# Designing a minibinder for a beta flower protein

Our target was the 4-fold beta flower protein from Paraburkholderia.

Target sequence: MDRLWTCGGRSLGYRDGDDLWTHDGRHVGRFVGNEVFDRNGRYLGEMMGTSRLVTSQKKIGLVRDGFVPRASRPITTTRYDYSAYPMDDGFEDFPAPENIGG

Starting binder: GMTVEEFKEIVKKVMEENGAKLEKAEVTDKEIILVVRLSDETTLTAHKDPAEDMARIHASKIKMDDRYDKIASILKDLLDEYLASQ

Predicted structure:
């Protein structure tokens, strides 16, 4: 399992196989290559480097097949927030974990 | 479990193995502060309240650099190991 942060440094959760889980145990996304899609198949964002997620503004609106979220998992670990990285033009930060899944 | 002195020595050694330098370590039951130098321009500060489930590992100067996330993640793992040993 690989821990992930937003580009802005918020502790987001982790990647487990092709699934994105928030730190509070919600199954909120699925990876297709480096891109992440929500339960309705809508693009959320993509990998930046080895541990950050960002959102490419040009890709907002991409749609793939959705998925049925798996059951919630227990919260078991300390969250670590990191520093923000600057983002290139055409990118915005990945949604904070409290704003995903609704 | 691991003593404060053992923890500081482990952090110092692991940071040196990764091309960084431990410059400050304050380890108490109320807070843990580690300052690690990555370069002449950049330090990382890890700040953990042992009673909370939240910590921060922040750099004094940020640029797009995989080395920051690597070193921050090593510090995270060392902090988690120390706290689990208490």
């Amino acid at each position: 399992m690989d821990r992930l942060w937003t580009c802005g440094g918020r502790s987001l959760g982790y990647r487990d196989g092709d699934d994105l889980w928030t730190h509070d145990g919600r199954h909120v996304g699925r990876f297709v290559g480096n891109e992440v899609f929500d339960r309705n198949g809508r693009y959320l964002g993509e990998m930046m480097g080895t541990s950050r997620l960002v959102t490419s503004q040009k890709k907002i609106g991409l749609v793939r097949d959705g998925f049925v979220p798996r059951a919630s998992r227990p919260i078991t670990t300390t969250r670590y927030d990191y520093s923000a990285y600057p983002m290139d033009d055409g990118f915005e930060d990945f949604p904070a974990p409290e704003n995903i899944g609704g | 479990g691991m003593t404060v002195e053992e923890f500081k020595e482990i952090v110092k050694k692991v940071m040196e193995e990764n091309g960084a330098k431990l410059e400050k370590a304050e380890v108490t039951d109320k807070e843990i502060i580690l300052v690690v130098r990555l370069s002449d321009e950049t330090t990382l500060t890890a700040h953990k309240d042992p009673a909370e489930d939240m910590a921060r590992i922040h750099a004094s100067k940020i640029k797009m650099d995989d080395r920051y996330d690597k070193i921050a993640s090593i510090l995270k793992d060392l902090l988690d190991e120390y706290l689990a040993s208490q």

Every structure and outcome here was computed, and none was measured.

## Trial 1

The starting binder was our first reference. Its fourth strand took R to L at position 56 and H to R at position 58. The arginine had grazed target D81, and the histidine had rested against target Y82.

The modelled interaction got much weaker, leaving no reliable pose. The two substitutions' effects could not be separated.

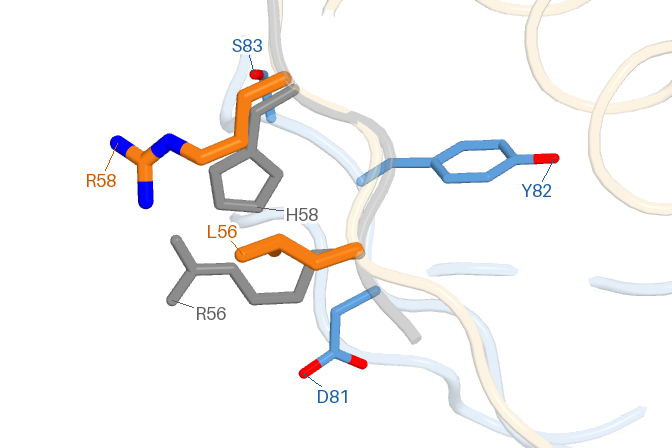
Substitutions at binder positions 56 and 58, overlaid on the reference pose, with old side chains gray, new ones orange, and target D81, Y82 and S83 blue. Dashes in these pictures mark polar contacts in a single prediction; a bond that most other predictions lack is treated as absent in the text.

## Trial 2

Next came A to Y at position 59, L to V at 79 and D to A at 80. The alanine's backbone had hydrogen-bonded to target S83. The other two, in helix 2, had touched target Y80, and the aspartate had also paired with target R3.

Predicted affinity decreased sharply, and no convincing complex emerged. Losing the salt bridge may have contributed.

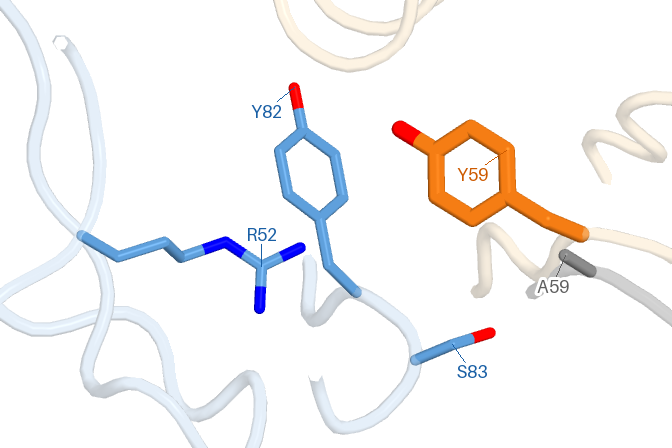
A to Y at binder position 59, with target R52, Y82 and S83.

## Trial 3

Here we had K to Y at position 48, Y to L at 68 and D to E at 69. On the target, the lysine had contacted T78, the tyrosine Y82, S83 and Y85, and the aspartate S51, R52 and Y85.

This was a far poorer predicted binder, without a dependable pose, possibly because several contacts were disturbed at once.

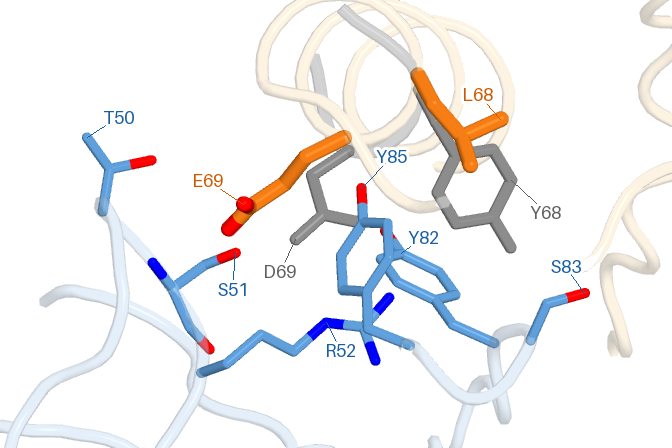
Substitutions at binder positions 68 and 69, overlaid on the reference pose near target S51, R52, Y82 and Y85.

## Trial 4

Consider a single substitution, I to Y at position 62. This loop isoleucine had leaned on target S83 and Y85.

The modelled interface deteriorated severely, and the binder could not be placed with confidence. Perhaps the aromatic ring needed more room than the site offered.

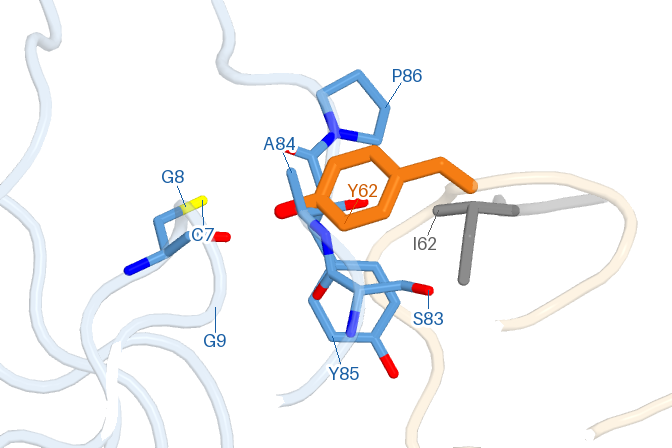
I to Y at binder position 62, overlaid on the reference pose near target S83 and Y85.

## Trial 5

What about K to H at position 48? This lysine, on strand 3, had touched only target T78.

Predicted affinity decreased greatly, and no trustworthy pose remained. That lone contact did not explain so large an effect.

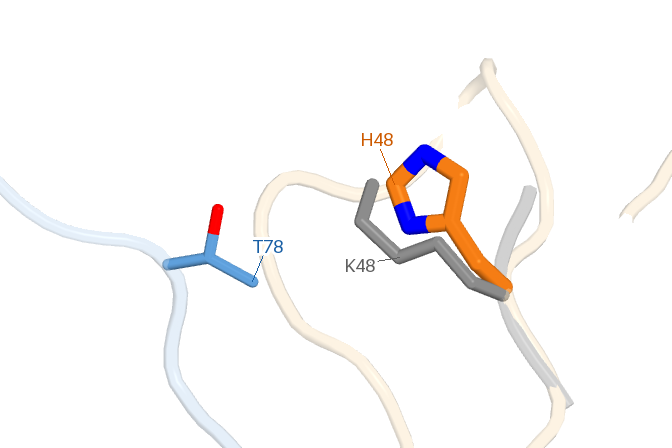
K to H at binder position 48, overlaid on the reference pose beside target T78.

## Trial 6

This trial paired M to Y at position 54 with K to A at 76. The loop methionine had lain against target R79 and D81. The helix lysine had touched target W5 and Y80, close to the positive charge of R3.

The modelled interface improved, and this became the reference. Binder Y54 kept both contacts and added a hydrogen bond to target D81, while binder A76 nestled against target R3 and Y80. Elsewhere, binder D66 gained target T50, and binder H58 and Y68 lost target Y82. The new bond, relief of charge repulsion, or both may have helped.

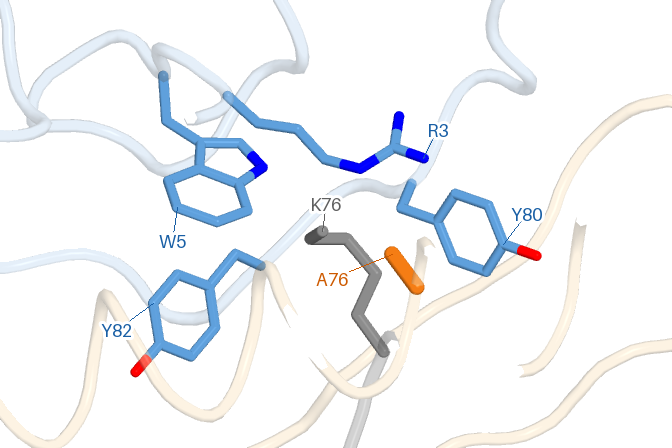
K to A at binder position 76, with target R3, W5 and Y80.

## Trial 7

Then came K to M at position 48, A to E at 55 and A to D at 76. The lysine had brushed target T78 and Y80. Binder A55 had paired backbones with target R79 and D81, and binder A76 had met target R3 and Y80.

The modelled interaction got far weaker, with no credible pose. Both alanines had sat against target Y80, where charged side chains may have fitted badly.

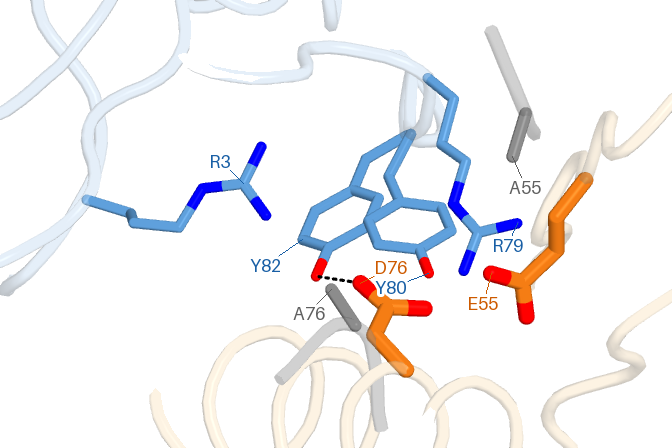
Substitutions at binder positions 55 and 76, with target R3, R79, Y80 and Y82.

## Trial 8

Strand 3 took L to M at position 44 and K to W at 48. The leucine had contacted target Y82, and the lysine had skimmed target T78 and Y80.

The result was a poorer predicted binder. Methionine still reached target Y82, but tryptophan found no lasting partner, so its bulk apparently offered little.

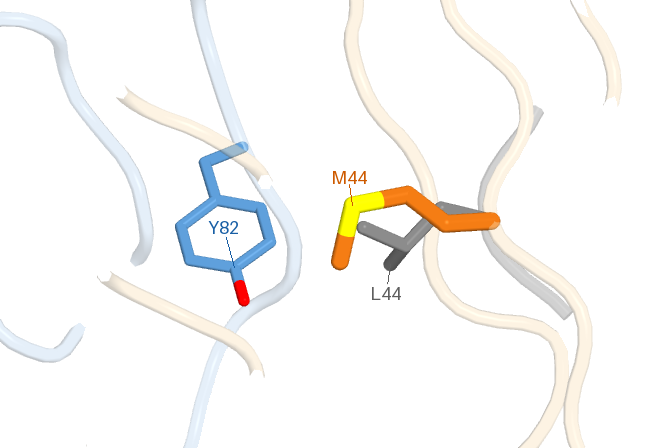
L to M at binder position 44, beside target Y82.

## Trial 9

R to L at position 56 returned, this time alone. The arginine had made only glancing contact with target D81.

Predicted affinity increased, giving us a new reference. Leucine settled against target D81, and the backbone of binder A76 gained a hydrogen bond to target Y80. Compact packing seemingly mattered more here than an opposite charge. In hindsight, suspicion in trial 1 fell on position 58, although the reference had since changed.

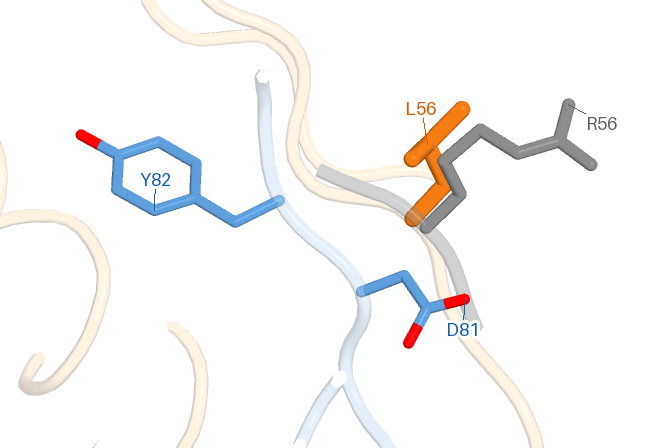
R to L at binder position 56, with target D81 and Y82.

## Trial 10

Next were I to H at position 57 and D to I at 77. The isoleucine had touched target Y82 and paired backbones with D81 and S83. The aspartate had bonded to the backbone of target M1 and formed a salt bridge with R3.

The modelled interface deteriorated badly, leaving the pose uncertain. Losing either the hydrophobic packing or the charge pair could have been responsible.

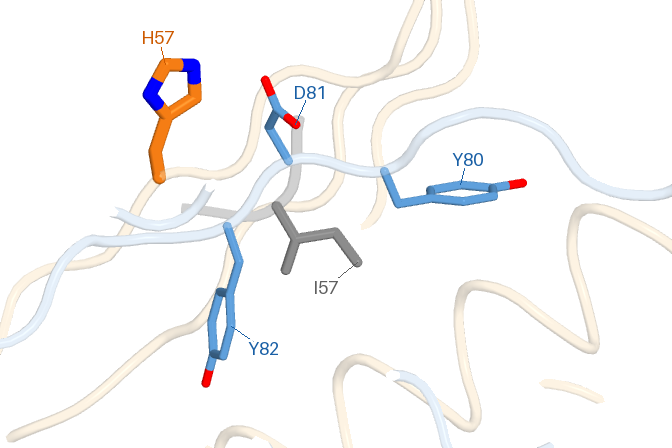
I to H at binder position 57, overlaid on the reference pose near target Y80, D81 and Y82.

## Trial 11

This trial combined A to L at position 46, S to N at 73 and L to Y at 79. The alanine had lacked a steady partner, the serine had contacted target M1 and R3, and the leucine had touched target Y80.

The modelled interaction got stronger, and all three entered the reference. Binder L46 and Y79 both lay against target Y80, while binder N73 hydrogen-bonded to the backbone and side chain of target R3. Fuller packing and added polar contacts plausibly helped, though no substitution was isolated.

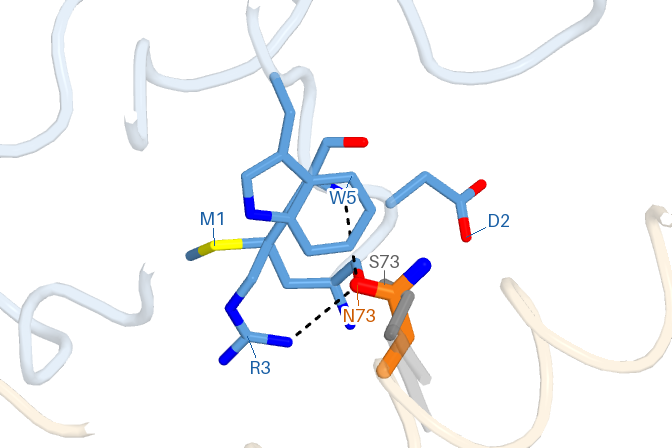
S to N at binder position 73, with target M1, D2, R3 and W5.

## Trial 12

Two alanines changed: A to K at position 55 and A to G at 72. The first had paired with the target's strand beside Y80, and the second had rested on target Y82.

Predicted affinity decreased steeply. Lysine preserved the backbone pairing, but glycine scarcely reached target Y82, and binder D53 lost its salt bridge to target R79. Glycine may also have loosened the helix.

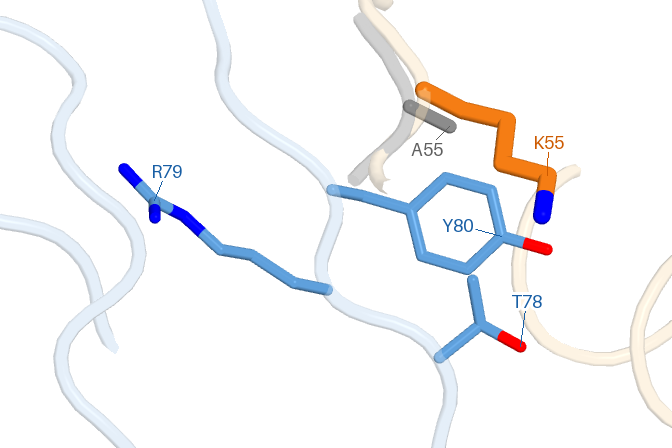
A to K at binder position 55, with target T78, R79 and Y80.

## Trial 13

We then had L to I at position 46 and A to H at 59. The leucine had touched target Y80, and the alanine's backbone had bonded to target S83.

The modelled interaction got weaker. Histidine added contacts with target Y82, but isoleucine lost target Y80, suggesting that leucine's shape reached that ring better.

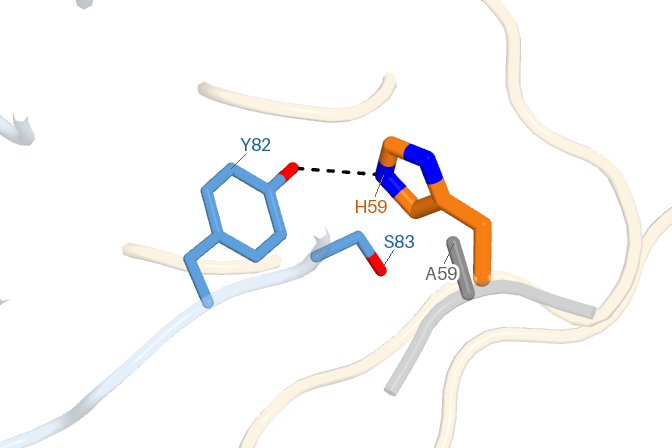
A to H at binder position 59, with target Y82 and S83.

## Trial 14

Take A to L at position 55 with D to L at 80. The alanine had paired backbones with target R79 and D81, and the aspartate had bonded to target R3, T77, T78 and Y80.

This made a much poorer predicted binder. Binder L55 touched target Y80 but lost the pairing, and binder L80 kept none of the polar bonds. Both losses probably mattered.

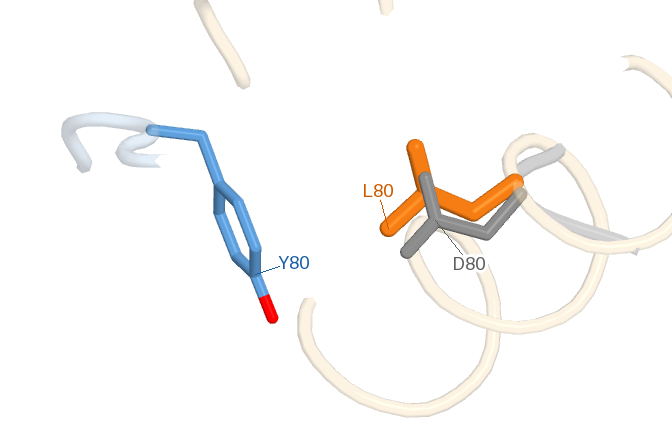
D to L at binder position 80 beside target Y80, with the old binder overlaid on the new pose.

## Trial 15

Here the substitutions were A to M at position 55, L to R at 56 and A to T at 76. On the target, the first residue had contacted R79, Y80 and D81, the second D81 and Y82, and the third R3 and Y80.

The modelled interface deteriorated. Methionine retained the backbone pairing and threonine bonded to target R3, but arginine hardly reached target D81. Giving up leucine's packing was a likely cost, consistent with trial 9.

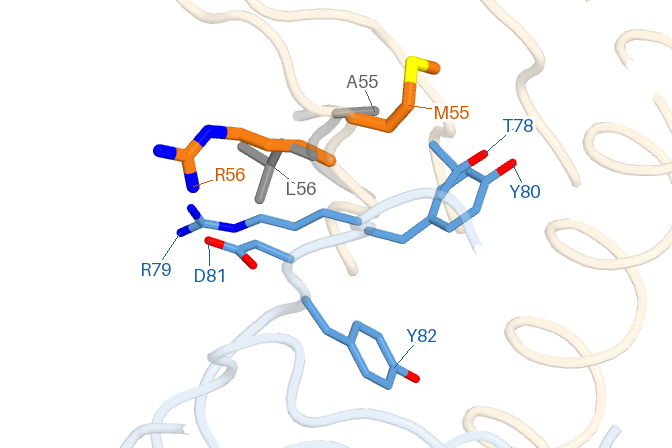
Substitutions at binder positions 55 and 56, with target R79, Y80, D81 and Y82.

## Trial 16

This trial brought I to Y at position 62, A to L at 72 and D to M at 77. The isoleucine had touched target Y85, the alanine target Y82, and the aspartate target M1 and R3.

Predicted affinity decreased drastically, and no reliable pose survived. The tyrosine, already harmful alone in trial 4, was a suspect, though crowding at 72 or losing the salt bridge could have contributed.

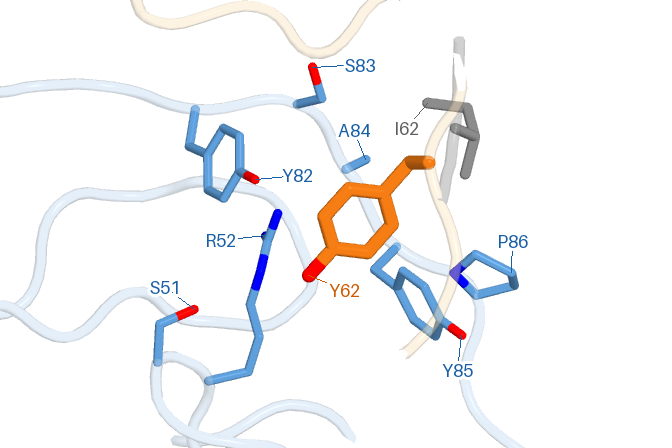
I to Y at binder position 62, with target S83, A84, Y85 and P86.

## What the target wanted

The best design came from trial 11 and carried the substitutions of trials 6, 9 and 11. It was a far better predicted binder than the start, with a confidently modelled interface.

Final binder: GMTVEEFKEIVKKVMEENGAKLEKAEVTDKEIILVVRLSDETTLTLHKDPAEDYALIHASKIKMDDRYDKIANILADLYDEYLASQ

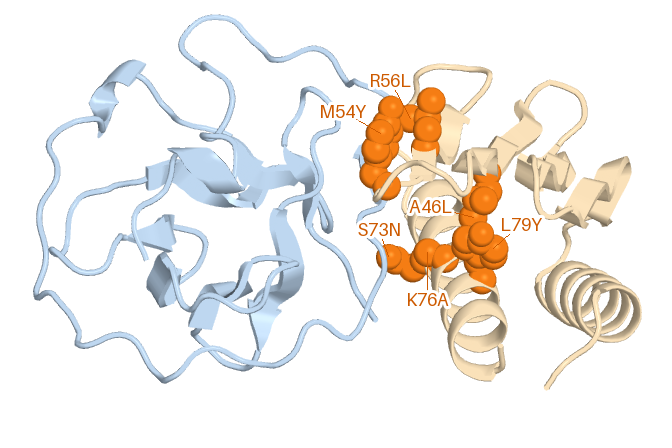
The final complex, with the target pale blue, the binder pale orange and substituted side chains as orange spheres.

So what should we take away? The predictions favored a binder strand paired with the backbone of target R79, D81 and S83, with a small alanine at binder position 55 and hydrophobic residues at 56 and 57. In the favored combination, binder L46, A76 and Y79 surrounded target Y80, while binder Y54, A72 and I62 met target R79, Y82 and Y85, respectively. Near target R3, they favored binder N73, acidic D77 and D80, and a small, neutral residue at 76.

They disfavored tyrosine at binder position 62, histidine at 48 and arginine at 56. Variants that enlarged binder A55 or removed either of those two aspartates also fared worse, though always alongside other substitutions.